Interviewer: The target is a bacterial DUF1805 domain-containing protein: MVLVGINYNYTKESEKMNWNNLSKERIELGLPLLIVKGSKGFLACGYINAETCNKTNEACAIVSGVKTHNDMVNAEIKIVSKKAEELGVKVGMKGQAALELFR

The starting antibody Fv, numbered sequentially along each chain, is: VH: EVQLVESGGGLVQPGGSLRLSCVASGFTFSNNEMNWVRQAPGKGLEWLSYIGALRGTTYYADSVKGRFTISRDNAKNSMYLQMNSLRAEDTAVYYCVRENYIDDDDDEPEVFDSWGQGTLVTVSS VL: DIVMTQSPLSLPVTPGEPASISCRSSQSVLYRSYNLLDWYLQKPGQSPQLLIYLASNRFSGVPDRFSGSGSGTDFTLKISRVEAEDVGVYYCMQSNGGYTFGQGTRLEIK

Modelled complex:
């Protein structure tokens, strides 16, 4: 018998982004400067240049048109650094999937 | 400006089916949990259904479980309510409702911050 | 299921006077540090609009004559000086176990 009436608070918890081992950073500028940093790399807004990440040998992926960290989770990646590509991060990937690889 | 526009309401006989649509604009639709709420004429508000943003999990009020199906198409900024086996007591205005954080803190509970204008469903012989 | 009970159900008020609406839940709506209790106004011919969230916070654009208070199971919405545009039906809603609205309180100018 399938369980009926699954606790909807439990269901909503499973719909939340898991931020464990990720650091959210926000700096208020003309647009918000947004970064989500994991142990292996980071997801950033358009203020960050992926070529710089290539020079520093860092894994980074860039999304644009974002105003919150939740926007970043659902945004499509526009640019990846070489190190991020080596971790399996690809252009067109959702930010959520990249963060799993950077965690 | 956030807008939610419902459509698809109308007159239907008992036992019939109807599909409601809600088209969203002014925000990134794929980021938000969405809900349907109804109001029978002269009566109060009744929550009906929820759909999650991340995994698309669905939840239903007991009064409609098994008869109604919520769905979404993020590419079209749209949410739907498929209503089957309609009954006279399903006569109501149906509202599309956005659930949202008030600030950028994912730990805070979400609230019903935006409502559409509603679409009327009348179930009558 | 959490039942929400509002009182009064009908509230005639002289313009400029205060108004108070009670909302009581059958179970606590406290989740962690948050009272999951919101207040909505449905003006005549309109859809509901959010007034107060998480028991006591005014939503953007809501006049400061509106205030919410309470915790756990007992909540109050107050209007310090009722104005003509405040006419409508006020609903509380809990979100700690499903979503359940109170019956509504119809505020009218007398």
């Amino acid at each position: 018998m399938v369980l009926v009436g699954i606790n909807y608070n439990y269901t909503k918890e499973s719909e939340k982004m898991n931020w464990n081992n990720l650091s959210k950073e926000r700096i208020e500028l003309g647009l918000p400067l947004l970064i989500v940093k994991g142990s292996k790399g980071f997801l950033a807004c358009g203020y960050i240049n992926a070529e710089t990440c290539n020079k520093t040998n860092e894994a980074c992926a860039i999304v644009s048109g974002v105003k919150t960290h939740n926007d970043m989770v659902n945004a499509e990646i526009k640019i990846v650094s070489k190190k991020a590509e080596e971790l399996g991060v690809k252009v067109g990937m959702k930010g959520q999937a990249a963060l799993e690889l950077f965690r | 400006e956030v807008q939610l526009v419902e459509s698809g309401g109308g007159l239907v006989q008992p036992g019939g089916s109807l599909r409601l649509s809600c088209v969203a604009s002014g925000f990134t639709f794929s980021n938000n949990e969405m809900n349907w709420v109804r109001q029978a004429p002269g009566k109060g508000l009744e929550w009906l259904s929820y759909i999650g943003a991340l995994r698309g999990t669905t939840y239903y009020a007991d009064s409609v479980k098994g008869r109604f199906t919520i769905s979404r198409d993020n590419a079209k900024n749209s949410m739907y309510l498929q209503m089957n086996s309609l009954r006279a007591e399903d006569t109501a205005v149906y509202y599309c409702v956005r659930e949202n954080y008030i600030d950028d803190d994912d730990d805070e509970p979400e609230v019903f911050d935006s409502w559409g204008q509603g679409t009327l469903v009348t179930v009558s012989s | 299921d959490i039942v929400m009970t509002q009182s009064p159900l009908s509230l005639p008020v002289t313009p400029g006077e205060p108004a108070s609406i009670s909302c009581r839940s059958s179970q606590s709506v406290l989740y962690r540090s948050y009272n999951l209790l919101d207040w909505y106004l449905q003006k005549p011919g309109q859809s509901p609009q959010l007034l107060i969230y998480l028991a006591s916070n005014r939503f953007s654009g809501v006049p400061d004559r509106f205030s919410g208070s309470g915790s756990g199971t007992d909540f109050t919405l107050k209007i310090s000086r009722v104005e003509a545009e405040d006419v409508g039906v006020y609903y509380c809603m809990q979100s700690n176990g499903g979503y359940t609205f109170g019956q509504g309180t119809r505020l009218e100018i007398k």

All structures and binding outcomes here are computed, not measured.

I need a binder at least as good as this starting template. Does heavy L54Y+Y101W clear that bar?

Designer: Heavy L54 rests against target E15 and Q96, and heavy Y101 grazes target K16 and N70. The mutant is predicted to fall far short. No reliable pose emerges, and neither mutation can be singled out.

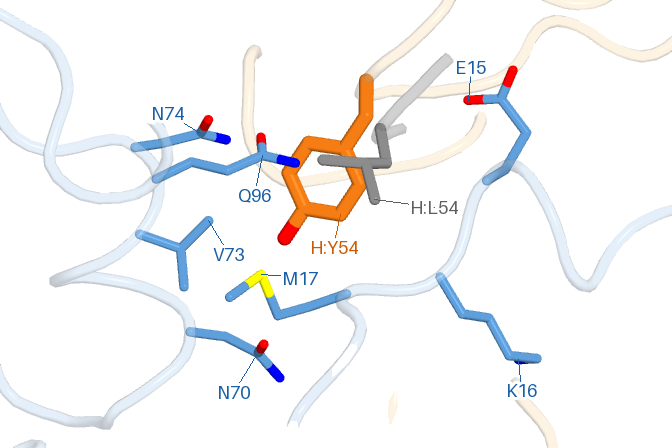
Heavy L54Y, old side chain gray and new orange, with target E15, M17 and Q96 in blue. These views use one predicted model apiece and draw its polar contacts as dashes; the text follows the consensus of the predictions, so the two can differ.

Interviewer: What's the binding verdict on heavy N31F?

Designer: This CDR-H1 asparagine hydrogen-bonds to target D71 and N74. The verdict is favorable: much stronger predicted binding, making this the template. Phenylalanine lies against target V66, D71, N74 and A75, and burying that partly nonpolar patch probably outweighs the lost hydrogen bonds.

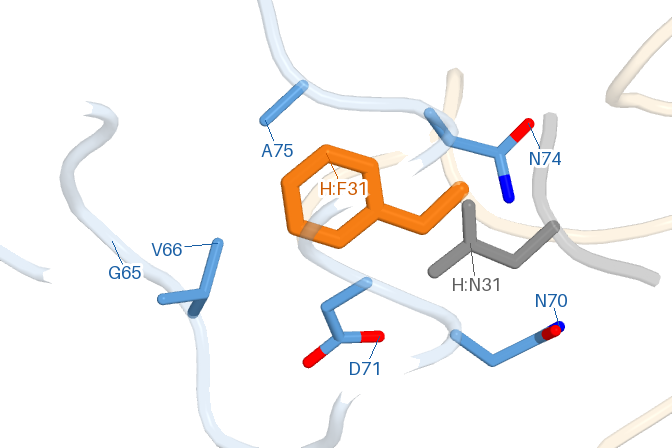
Heavy N31F with target V66, D71, N74 and A75.

Interviewer: Is light Y31F an upgrade or a downgrade?

Designer: This CDR-L1 tyrosine hydrogen-bonds to target E13. The prediction is a sideways move. That bond goes with the hydroxyl, perhaps offset as the ring meets target N9 and light Y99 bonds to target K12.

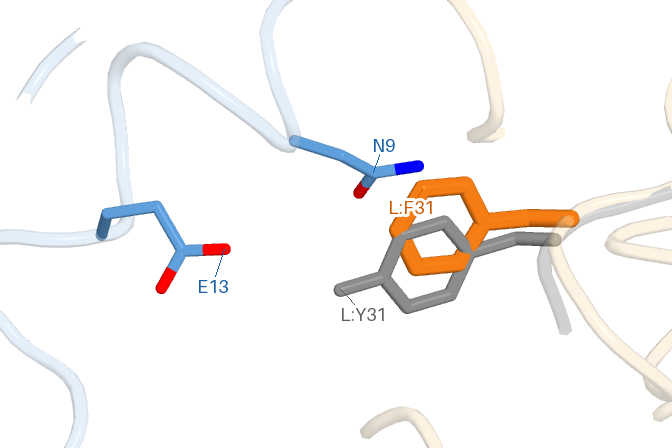
Light Y31F with target N9 and E13.

Interviewer: Does heavy L54Y alone raise binding?

Designer: This CDR-H2 leucine touches target E15 and Q96, its backbone bonding to E15 and K94. Predicted binding is flat. Tyrosine also reaches target K16, M17 and V73, but heavy D104 loses its salt bridge to target R26, possibly cancelling the gain.

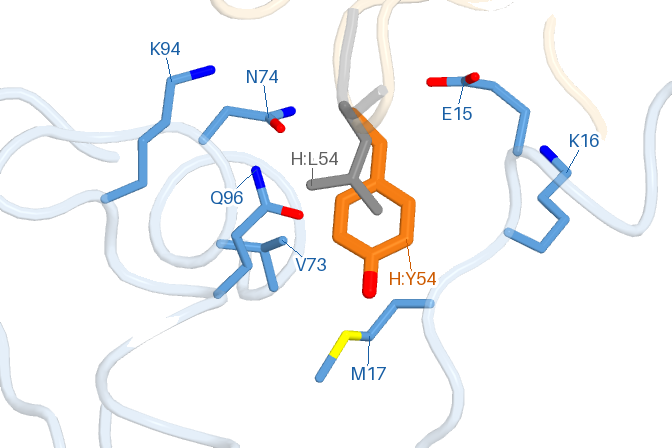
Heavy L54Y with target K16, M17, V73 and Q96.

Interviewer: Does heavy G52F+P109Q at least match the template?

Designer: Heavy G52 in CDR-H2 brushes target E15; heavy P109 in CDR-H3 has no lasting contact. No, it falls far short in the prediction. Phenylalanine presses on target K12 and E15, while heavy L54 loses hold of E15. Crowding is plausible, though losing proline could also loosen CDR-H3.

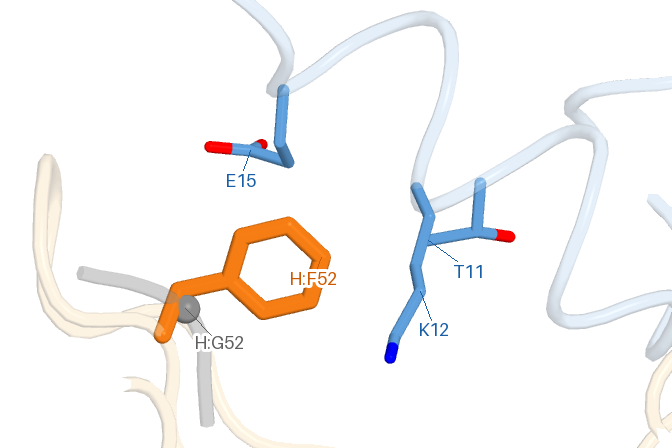
Heavy G52F with target T11, K12 and E15.

Interviewer: What's the verdict on heavy S30F?

Designer: This CDR-H1 serine only skims target N74. Unfavorable: predicted binding is much weaker. There is no dependable pose to show why.

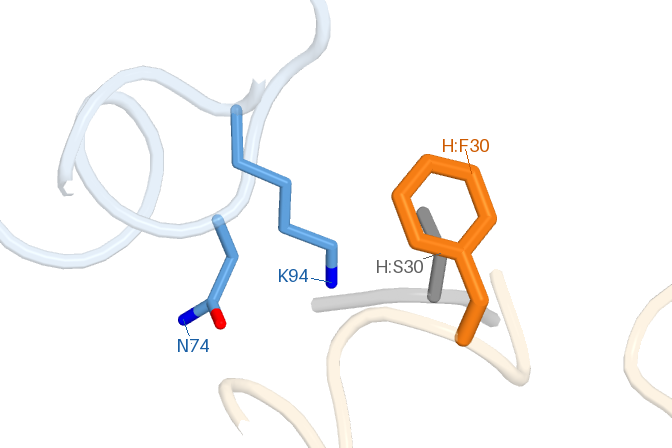
Heavy S30F with target N74 and K94.

Interviewer: Heavy E110S: upgrade or downgrade?

Designer: This CDR-H3 glutamate just reaches target K12. Neither; modelled binding holds level. Serine hydrogen-bonds to that lysine, apparently an adequate substitute.

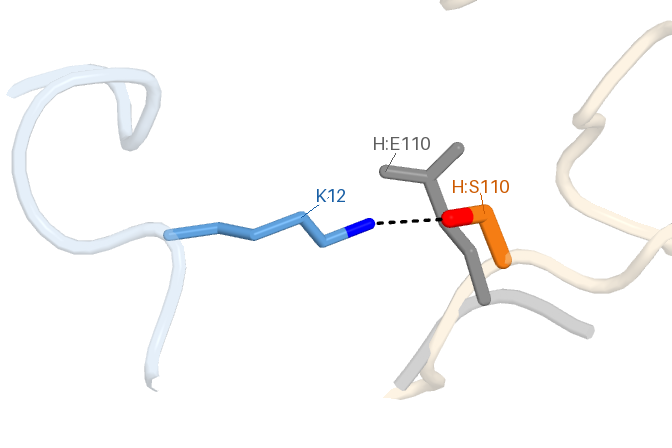
Heavy E110S with target K12.

Interviewer: Say whether heavy T28S+L54E raises binding.

Designer: Heavy T28 in CDR-H1 grazes target G65, and heavy L54 leans on target E15 and Q96. It doesn't; predicted binding drops sharply. The pose is uncertain, but the new glutamate may repel target E15.

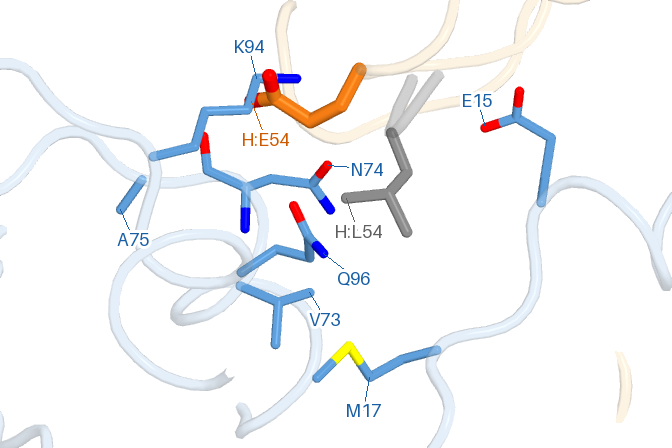
Heavy L54E, laid onto the template's pose, with target E15, K94 and Q96.

Interviewer: Does heavy Y50F+D106P meet the template's standard?

Designer: Heavy Y50 in CDR-H2 touches target E15. Heavy D106 in CDR-H3 hydrogen-bonds to target W19 and pairs with K24. Yes, it is predicted to surpass the template, and replaces it. Phenylalanine contacts target K12 and E15, while proline sits against target W19 and K24. Nonpolar packing or a stiffer loop may help, but the credit can't be divided.

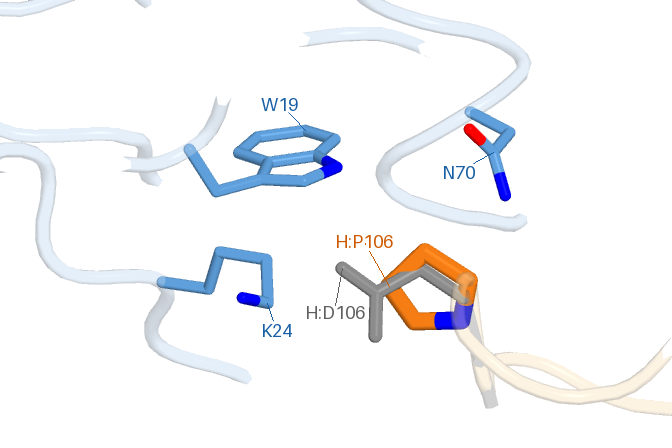
Heavy D106P with target W19 and K24.

Interviewer: What's the verdict on heavy F29L + light Y31K?

Designer: Heavy F29 in CDR-H1 has no stable target contact; light Y31 hydrogen-bonds to target E13. Favorable: stronger predicted binding, so both join the template. Lysine forms a salt bridge with target E13, and CDR-H1 gains backbone bonds to target K67, N70 and N74. Charge pairing, a resettled loop or both could be responsible.

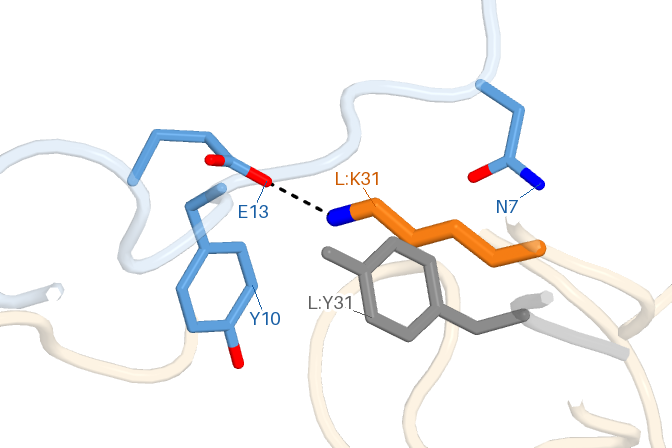
Light Y31K with target N7, Y10 and E13.

Interviewer: Is heavy D107E + light G98D a step up or down?

Designer: Heavy D107 in CDR-H3 pairs with target K24, and light G98 in CDR-L3 brushes target Y10. It's a predicted step sideways. Glutamate keeps the salt bridge and touches target W19, while aspartate meets target Y8, seemingly adding little.

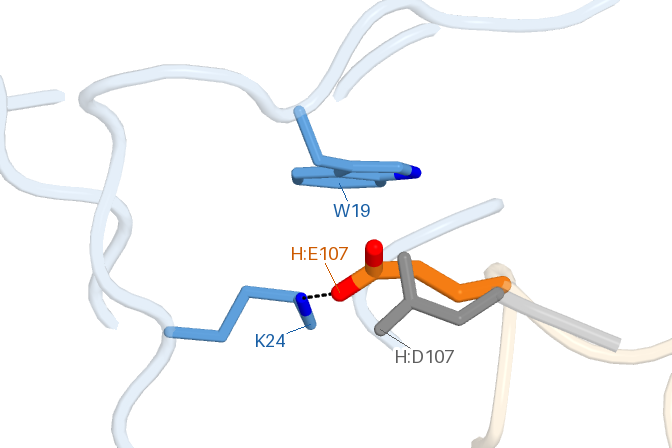
Heavy D107E with target W19 and K24.

Interviewer: Does heavy Y59I raise binding?

Designer: This CDR-H2 tyrosine lies on target Y10 and T11, bonding to the latter's backbone. No, computed binding is flat. Isoleucine contacts target Y8, T11 and K12, which may compensate for that bond.

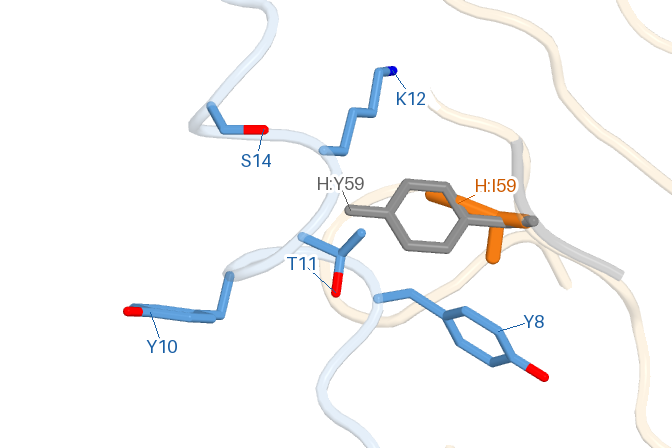
Heavy Y59I with target Y8, Y10, T11 and K12.

Interviewer: Is heavy Y59Q+D104G at least as good as the template?

Designer: Heavy Y59 covers target Y10 and T11. Heavy D104 in CDR-H3 pairs with target R26, touches T68 and hydrogen-bonds to H69. No, predicted binding falls short. Glutamine still bonds to target T11, but glycine retains only a glancing contact with target T68. The lost aspartate is the likelier cause, though no mutant isolates it.

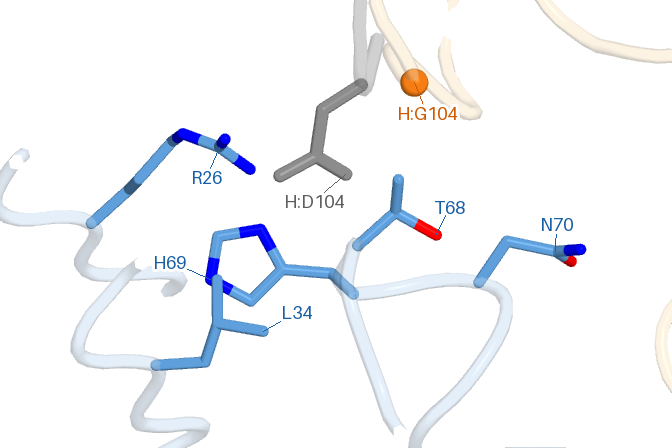
Heavy D104G with target R26, T68 and H69.

Interviewer: Your verdict on heavy Y59F + light G97I?

Designer: Heavy Y59 bonds to the backbone of target T11; light G97 in CDR-L3 has no regular partner. Indifferent: no real predicted change. Phenylalanine meets target Y8, N9 and K12, and isoleucine stays unengaged, so the hydroxyl looks dispensable.

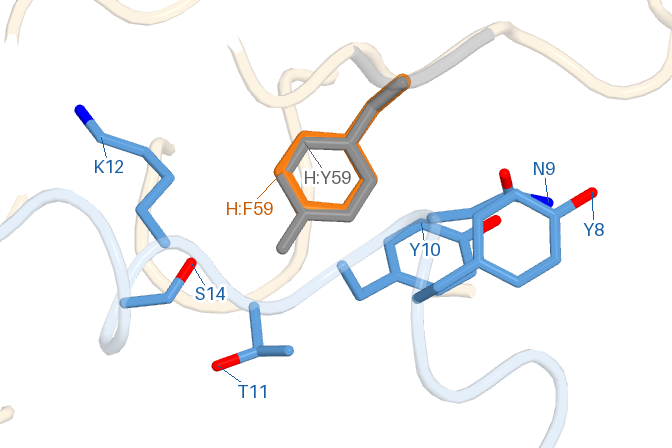
Heavy Y59F with target Y8, N9, T11 and K12.

Interviewer: Is light Q27V an upgrade or a downgrade?

Designer: This CDR-L1 glutamine makes no persistent target contact. Neither, by the prediction. Valine makes none either, which probably explains it.

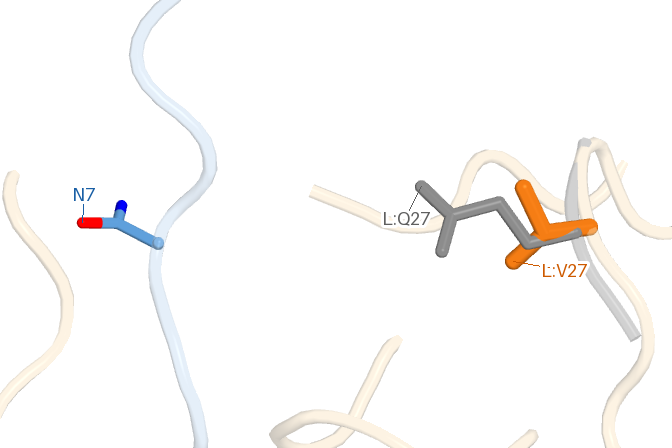
Light Q27V with target N7.

Interviewer: Say whether heavy F31I+F50V raises binding.

Designer: Heavy F31 covers target D71, N74 and A75, and heavy F50 touches target K12 and E15. It doesn't; it greatly lowers predicted binding. Isoleucine still reaches its patch, but valine loses contact and the pose shifts. Losing either ring could contribute.

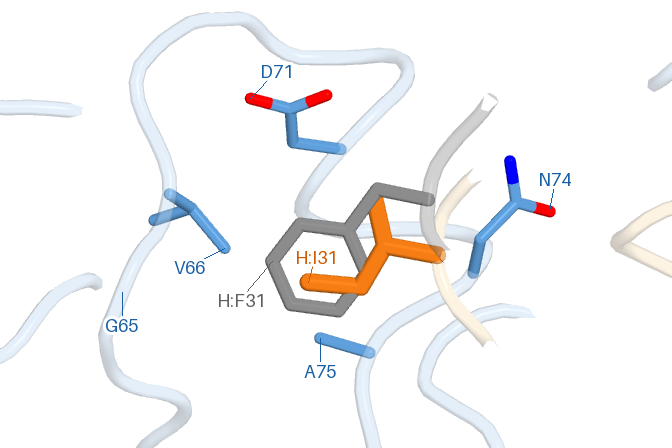
Heavy F31I with target D71, N74 and A75.

Interviewer: Does heavy G52R + light G98F clear the template's bar?

Designer: These glycines lightly touch target E15 and Y10, respectively. No, it is predicted to miss by a wide margin. No trustworthy pose results; one or both sites may lack room for so large a side chain.

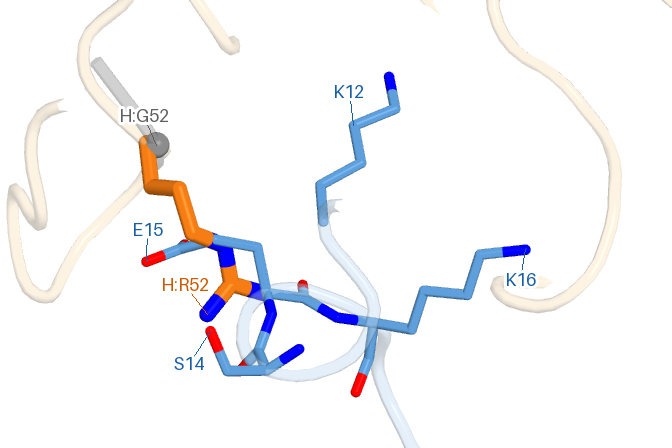
Heavy G52R, laid onto the template's pose, with target K12, S14 and E15.

Interviewer: What's the verdict on heavy F31T?

Designer: The ring rests on target D71, N74 and A75. Unfavorable: far weaker predicted binding. Threonine keeps target D71 and N74 but loses A75, and heavy G26 and D107 release target K67 and K24. This patch seems to need a large nonpolar face.

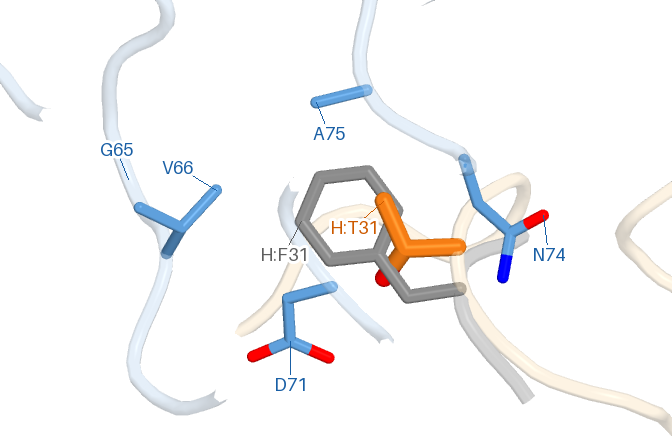
Heavy F31T with target D71, N74 and A75.

Interviewer: Which design comes out best overall?

Designer: The one carrying heavy F29L+N31F+Y50F+D106P and light Y31K, predicted to bind far better than the start, with a confidently modelled interface: VH: EVQLVESGGGLVQPGGSLRLSCVASGFTLSFNEMNWVRQAPGKGLEWLSFIGALRGTTYYADSVKGRFTISRDNAKNSMYLQMNSLRAEDTAVYYCVRENYIDDDPDEPEVFDSWGQGTLVTVSS VL: DIVMTQSPLSLPVTPGEPASISCRSSQSVLKRSYNLLDWYLQKPGQSPQLLIYLASNRFSGVPDRFSGSGSGTDFTLKISRVEAEDVGVYYCMQSNGGYTFGQGTRLEIK

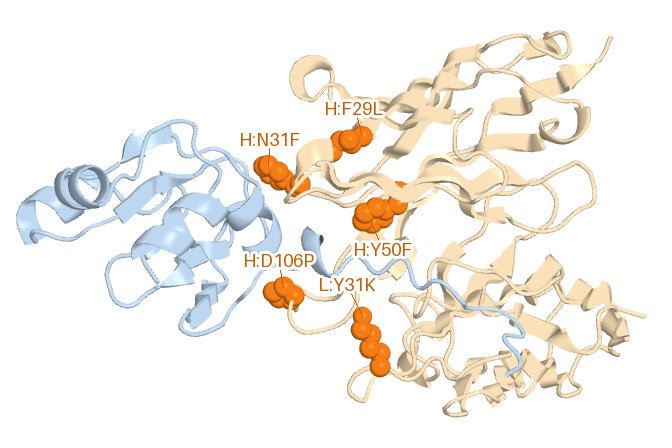
The final complex, target pale blue and binder pale orange, with side chains that differ from the start as orange spheres.

Interviewer: What does this target want from a binder?

Designer: Most clearly, the predictions favor phenylalanine at heavy 31, against target D71, N74 and A75. They also favor phenylalanine at heavy 50, proline at heavy 106 beside target W19, leucine at heavy 29 and lysine at light 31 opposite target E13, although those gains come in pairs.

The favored interface holds target E15 with the CDR-H2 backbone and meets basic residues with acids: heavy E33 and E99 for target K12, heavy D104 for target R26, and heavy D107 for target K24. Heavy 59 and 110 and light 27 tolerate some change without predicted benefit.

The predictions argue against small polar residues at heavy 31 and phenylalanine at heavy 30. Less certainly, since the evidence comes from double mutants, they discourage bulk at heavy 52, an acid at heavy 54, tryptophan at heavy 101, and trimming heavy 50 or 104 to a small residue.